# Shaping a nanobody against ribosomal protein uL18

The starting design is a nanobody modelled against the strands and neighbouring loops of uL18, a protein of the bacterial large ribosomal subunit.

Target: MNKKKRGRDRRKFRVRKKVAGSKERPRMSVFRSLNHMTVQFIDDDTGTTLAAVSTCEKDLASMKGRTACVGAKRVGELAAERAKAKGIEKVVFDRNGYRYHGRIKSLADAAREKGLQF

Starting design: QVQLVESGGGLVQAGGSLRLSCAASGSSVRSFFVGWYRQAPGKQRELVAAIEAYGGKFYADSVKGRFTISRDNAKNTVYLQMNSLKPGDTAVYYCNLLVPSGGDVYSYWGQGTQVTVSS

Predicted starting complex, target first:
């Protein structure tokens, strides 16, 4: 329970140091439902989104494995590609309370493999 | 041109209820992600509720059982019913719509509606 204990102290740290995003280091905010995932790179200083991915996009809506980890990996890859095309390299990852495993983890790992730093 | 207009905010006593509306023009809300976010002073915008293309819904733990998101396609409007309000729900509430188009995703935000919950 070592890693879980550090993470489980989240009662004290769950509202920790504000993972607010900026233009230079946007907040990579992830939404997940049973059927879809979205990613937004948010500049919290201006309240705007710099780049986004949604499995509702034509090419992603019908992909095999859309609701599984393989689909989440594809979302993470595309998110990194779009962010980097906008000059974004460093982000603050915001899982919006989802546990860091399964599709959330697959998405994050893929984004890191494509060069996003977080 | 896509526009989102939030309404329904106001001042309410703890325990009370409000219904927020996000009326969209220039794009349908029917087939897309719509999220309600809130931002208290000095804090980031936090996702509190969302509804996606096939009706799947999300609620932040802090609002589960108290808030209900719904969509009225005929009125092109998404609602957030907020019951059992607490002072900690005080924030500006923003509507967010993601529209996939032309190989990209466009994100639209409304101007926000203030909710103030007094003790």
């Amino acid at each position: 329970m070592n890693k879980k204990k550090r993470g489980r102290d989240r009662r004290k740290f769950r509202v920790r140091k504000k993972v607010a995003g900026s233009k230079e280091r946007p907040r990579m905010s992830v939404f997940r439902s049973l059927n879809h995932m979205t990613v937004q790179f948010i500049d919290d200083d201006t309240g705007t989104t710099l780049a986004a991915v949604s499995t509702c996009e034509k090419d992603l809506a019908s992909m095999k494995g859309r609701t599984a980890c393989v689909g989440a990996k594809r979302v993470g890859e595309l998110a990194a590609e779009r962010a980097k095309a906008k000059g974004i390299e460093k982000v603050v990852f915001d899982r919006n309370g989802y546990r860091y495993h399964g599709r959330i983890k697959s998405l994050a790992d893929a984004a890191r493999e494509k060069g996003l730093q977080f | 041109q896509v526009q989102l207009v939030e309404s329904g905010g106001g001042l309410v006593q703890a325990g009370g209820s409000l219904r927020l509306s996000c009326a969209a023009s220039g794009s349908s809300v029917r087939s897309f992600f719509v999220g309600w976010y809130r931002q208290a002073p000095g804090k980031q915008r936090e996702l509190v509720a969302a509804i996606e293309a096939y009706g799947g819904k999300f609620y932040a733990d802090s609002v589960k059982g108290r808030f209900t998101i719904s969509r009225d396609n005929a009125k092109n409007t998404v609602y957030l019913q907020m019951n059992s309000l607490k002072p900690g729900d005080t924030a500006v509430y923003y509507c967010n719509l993601l529209v996939p188009s032309g190989g990209d995703v466009y994100s639209y935000w409304g101007q926000g509606t203030q909710v103030t919950v007094s003790s």

All structures and outcomes here are computed predictions, plausible but untested by experiment. Numbering is sequential along each chain, with no antibody scheme applied.

Binder F33 in CDR1 joins A50, E52 and F58 in CDR2 around target F31. CDR3 hydrogen-bonds to target Q40, T49 and R82 and lays its V105 across target A52, V53, S54 and E57. Framework residues extend the interface. Each design is compared with its parent, the best design so far.

## E52D and S107A

True or false: E52D with S107A changes binding very little.

Prediction: False; binding improves. The shorter binder D52 keeps touching target F31 and H36 and gains a hydrogen bond to target S33. That may outweigh the hydrogen bonds to target Q40 and T49 lost with the binder's serine. Both mutations carry forward.

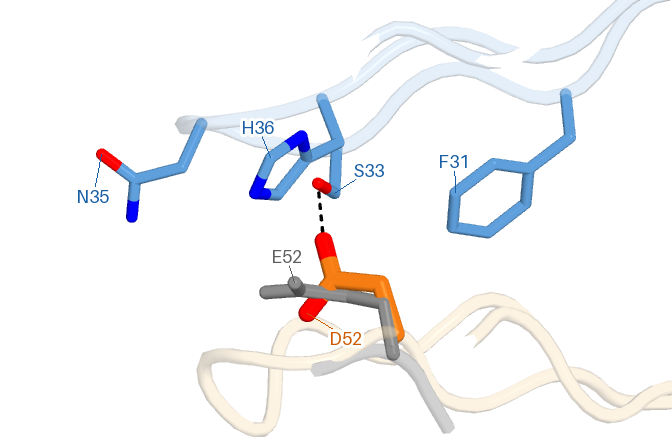
E52D is shown with the old side chain gray, the new one orange, and target F31, S33, N35 and H36 blue. In every panel, a dashed line is a polar contact in that particular model; the text follows the consensus of the predictions, so the two can differ.

## N96H and V105A

Is the N96H, V105A design worth synthesizing for tighter binding?

Prediction: No, it probably binds far worse. In CDR3, H96 preserves the hydrogen bond to target Q40, but A105 keeps only target A52, losing V53 and E57. Alanine may be too small to cover this patch.

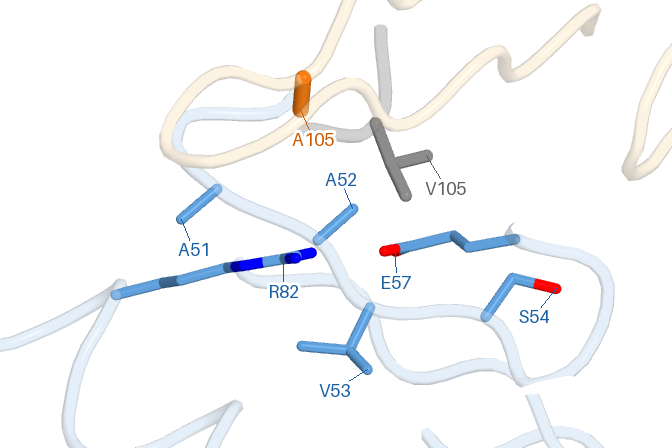
V105A is shown beside target A52, V53, S54 and E57.

## Y54R and V105F

Is the Y54R, V105F design a stronger binder than the parent?

Prediction: No, much weaker. Binder R54 gives up tyrosine's contacts with target N35 and H36 and sits near target R66, where like charges probably repel. The bulky binder F105 touches target A51 and A52 but leaves V53 and E57.

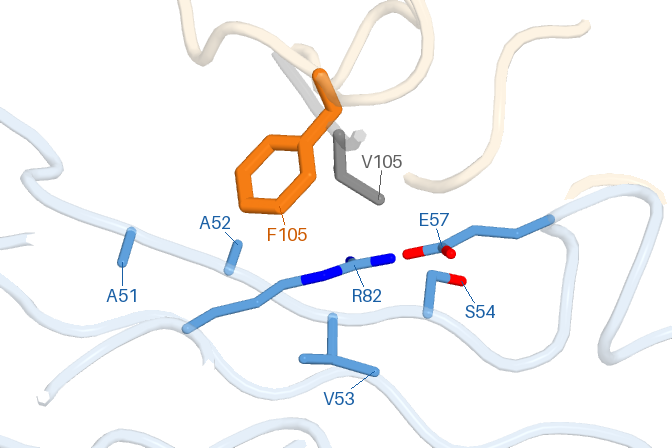
V105F is shown with target A51, A52, V53 and E57.

## F33V and F58H

Do F33V and F58H together hurt or help binding?

Prediction: They help greatly. Binder H58 still lies against target F31 and Y98, and its polar ring adds a hydrogen bond to Y98 that phenylalanine cannot make. Binder V33 trades target T38 for C56, which binder D52 and A53 now also touch. Either mutation could drive the gain, and both carry forward.

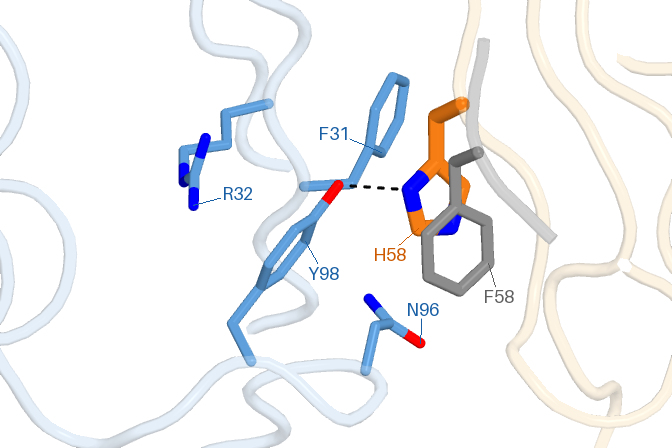
F58H is shown among target F31, R32, N96 and Y98.

## V33F, Y54G and D104E

Should V33F, Y54G and D104E go into affinity maturation together?

Prediction: No; they seem to undermine binding severely. No reliable bound arrangement emerges, so the cause is unclear. In the parent, binder V33 touches target F31 and C56, binder Y54 touches target H36 and C56, and binder D104 forms a salt bridge with target R82.

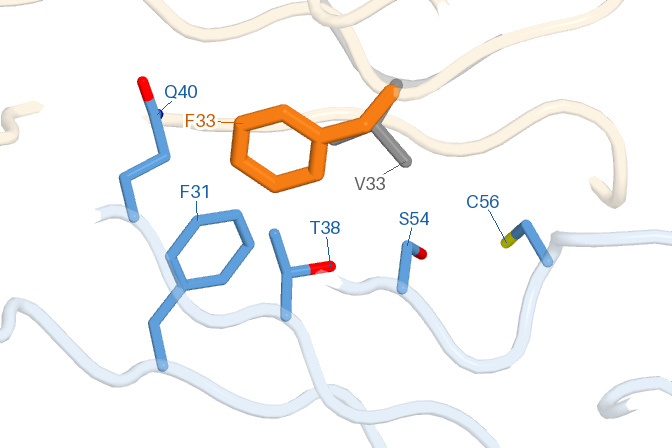
V33F is laid onto the parent's pose near target F31, T38 and C56.

## V33F, A53S and Y54E

True or false: V33F, A53S and Y54E leave binding much as it is.

Prediction: False; binding improves. Binder E54 hydrogen-bonds to target N35 and H36 and forms a salt bridge with target R66, suggesting that an acid suits these loops. Binder F33 regains target T38, while binder S53 only grazes the target. All three carry forward, so V33F can belong to a losing or a winning combination.

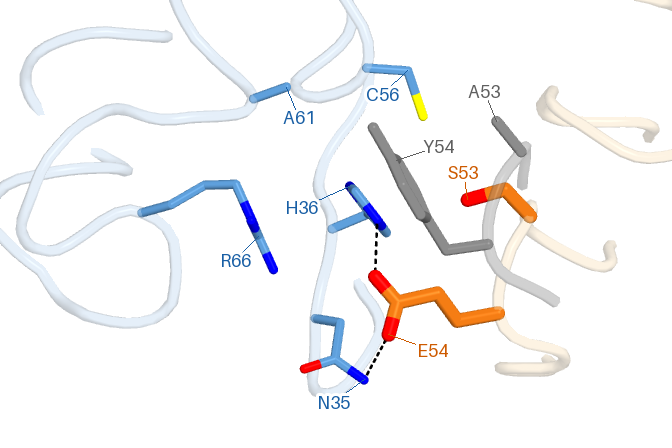
Y54E and A53S are shown with target N35, H36, C56 and R66.

## F33Y, D52Q and P100M

Is the F33Y, D52Q, P100M design worth making for tighter binding?

Prediction: No, it probably binds far worse. Binder Q52 keeps aspartate's contacts, but binder Y33 loses target T38 and binder M100 loses target C56. Binder E54 also stops nestling against target N35 and H36, so the larger side chains may disturb the fit.

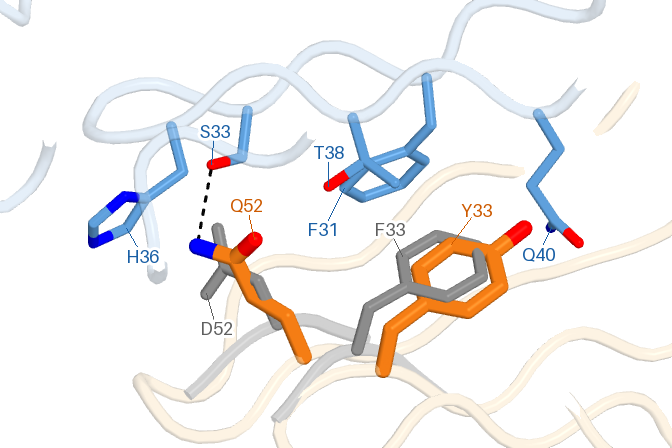
D52Q and F33Y are shown near target F31, S33, H36 and T38.

## L98R and V105I

Does the L98R, V105I design bind more strongly than the parent?

Prediction: No, much more weakly. The nanobody cannot be placed with confidence. The parent's L98 rests on target T38 and Q40, where a long, charged arginine may fit poorly, though enlarging binder V105 could also matter.

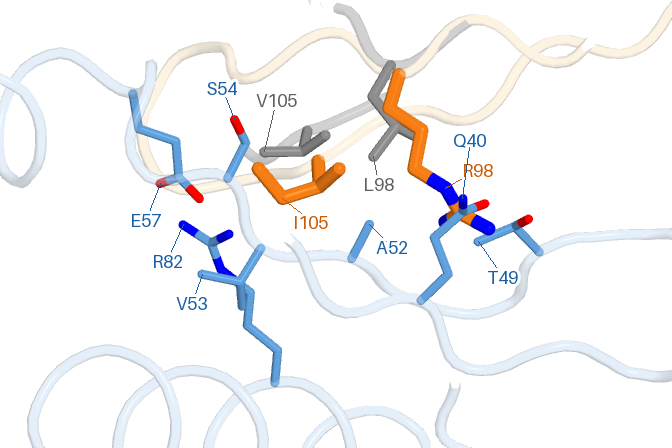
V105I and L98R are laid onto the parent's pose beside target Q40, A52, V53 and E57.

## F33Y, N96L and A107I

Do F33Y, N96L and A107I hurt or help binding?

Prediction: They hurt badly. There is no dependable pose to explain why. Leucine's side chain cannot reproduce binder N96's hydrogen bond to target Q40, and the other mutations add bulk where the parent meets target F31, T38 and T49.

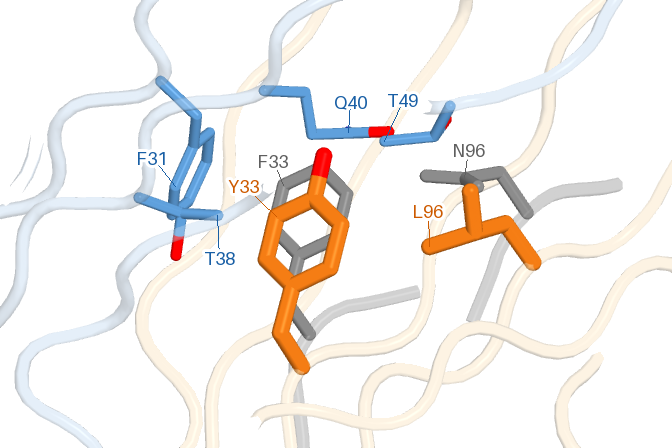
F33Y and N96L are shown with target F31, T38, Q40 and T49.

## D52S and L98I

Should D52S and L98I enter affinity maturation?

Prediction: No; they seem to weaken binding greatly. Binder S52 loses target H36 and the hydrogen bond to target S33, while binder E54 rearranges away from H36. Binder I98 keeps leucine's partners, so suspicion falls on the CDR2 changes, although neither mutation is tested alone.

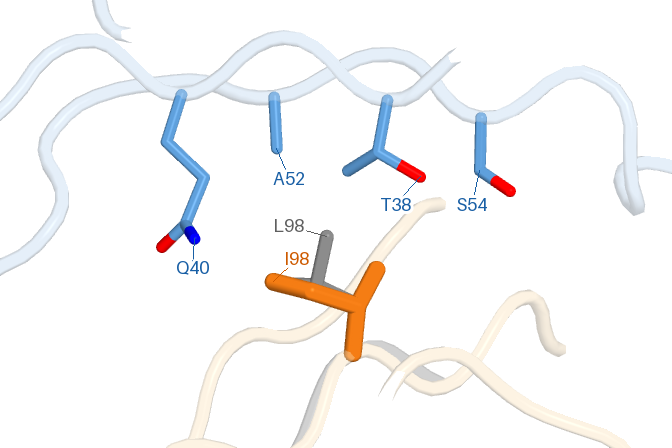
L98I is shown beside target T38, Q40, A52 and S54.

## E54R and H58R

True or false: E54R with H58R makes little difference to binding.

Prediction: False; binding deteriorates sharply. Binder R58 keeps the hydrogen bond to target Y98 but loses contact with target N96. Binder R54 loses the hydrogen bonds to target N35 and H36 and replaces the salt bridge to target R66 with likely repulsion.

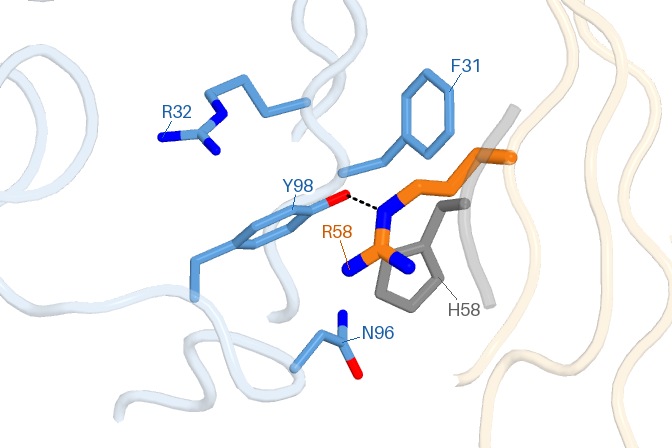
H58R is shown among target F31, R32, N96 and Y98.

## S31L and G103W

Is the S31L, G103W design worth synthesizing for higher affinity?

Prediction: No, it probably binds worse. Binder position 31 hardly engages the target before or after. Binder W103 keeps its backbone hydrogen bond to target R82 and adds contact with target D59, but binder E54 loses its salt bridge, perhaps outweighing that addition.

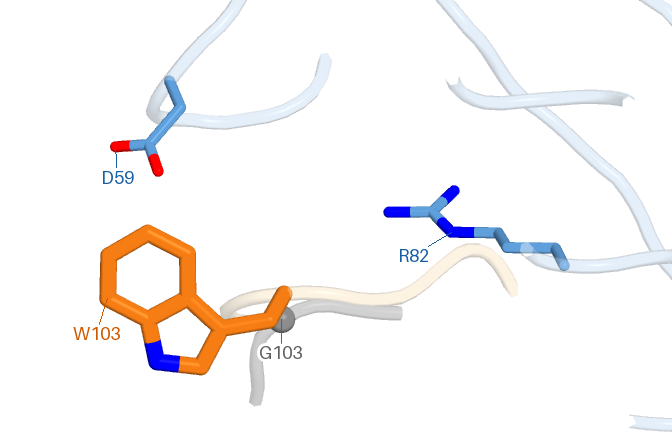
G103W is shown with target D59 and R82.

## F33L and G56N

Is the F33L, G56N design a stronger binder than the parent?

Prediction: No, far weaker. Binder L33 retains target F31 and T38, and binder N56 settles against target S33, so the local contacts do not explain the drop. Elsewhere, binder Y37 and E54 lose their packing against target I42 and H36, respectively.

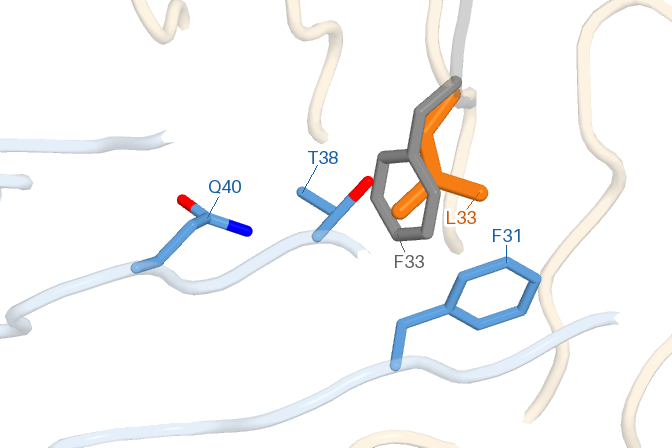
F33L is shown near target F31, T38 and Q40.

## S31K, F33I and V105H

Do S31K, F33I and V105H hurt or help binding?

Prediction: They hurt greatly. Binder K31 stays peripheral, and binder I33 adds target C56 to phenylalanine's contacts. Binder H105 loses valine's whole patch, and binder G103 loses its hydrogen bond to target R82. A polar ring may be a poor substitute for compact, nonpolar valine.

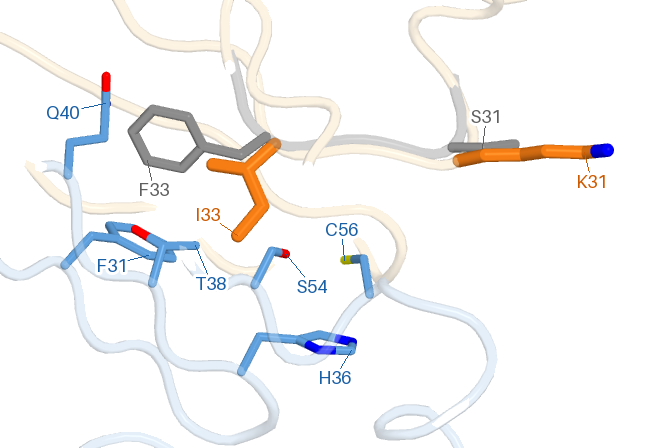
F33I and S31K are shown with target F31, T38 and C56.

## F33P and H58Y

Should F33P and H58Y go into affinity maturation?

Prediction: No; they seem to undermine binding. Binder P33 exchanges target F31 and T38 for C56. Binder Y58 hydrogen-bonds to the backbone of target N96 instead of to target Y98. Either exchange could be costly.

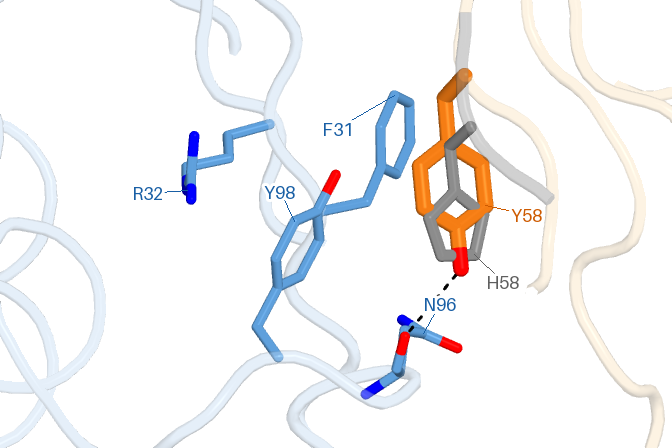
H58Y is shown beside target F31, R32, N96 and Y98.

## G103D and V105I

True or false: G103D with V105I barely alters binding.

Prediction: False; binding deteriorates sharply. Binder I105 keeps valine's partners, but binder D103 loses the backbone hydrogen bond to target R82 and forms no salt bridge in return. Binder E54 also loses its pairing with target R66. Opposite charges apparently need suitable geometry to help.

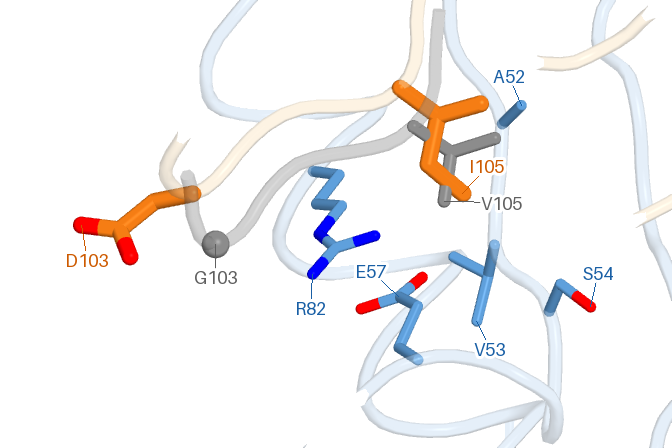
V105I and G103D are shown with target A52, V53, S54, E57 and R82.

## The resulting design

The best design is the one produced by V33F, A53S and Y54E. With F33 restored, it differs from the start by E52D, A53S, Y54E, F58H and S107A. It is predicted to bind far better than the start, through a confidently modelled interface.

Final design: QVQLVESGGGLVQAGGSLRLSCAASGSSVRSFFVGWYRQAPGKQRELVAAIDSEGGKHYADSVKGRFTISRDNAKNTVYLQMNSLKPGDTAVYYCNLLVPSGGDVYAYWGQGTQVTVSS

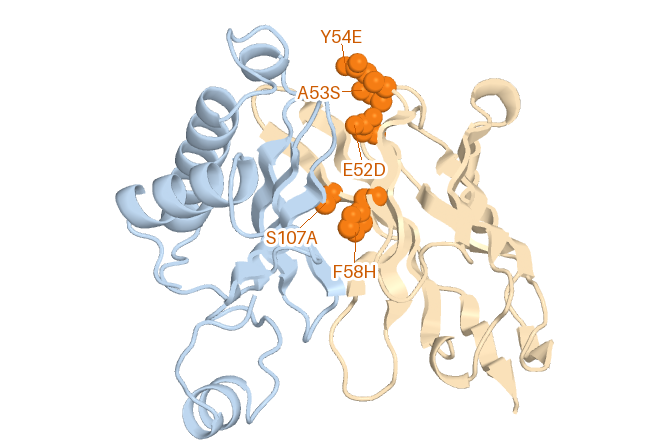
The final complex shows the target in pale blue and the binder in pale orange, with side chains that differ from the start as orange spheres.

## What uL18 wants from a binder

The predictions favor precise polar contacts from CDR2: a short acid at binder 52 for target S33, glutamate at binder 54 for target N35, H36 and R66, and histidine at binder 58 for target Y98.

Along the target's strands, they favor nonpolar packing by binder F33, L98 and V105, although valine at 33 also appears in an improved design. They retain hydrogen bonds from binder Y37 and N96 to target Q40, binder W109 to target T49, and the binder G103 backbone to target R82.

They disfavor arginine at binder 54, facing target R66, and disturbing binder V105, where alanine, isoleucine, phenylalanine and histidine all appear in designs predicted to bind far worse. Because every design combines mutations, these single-position preferences remain inferences.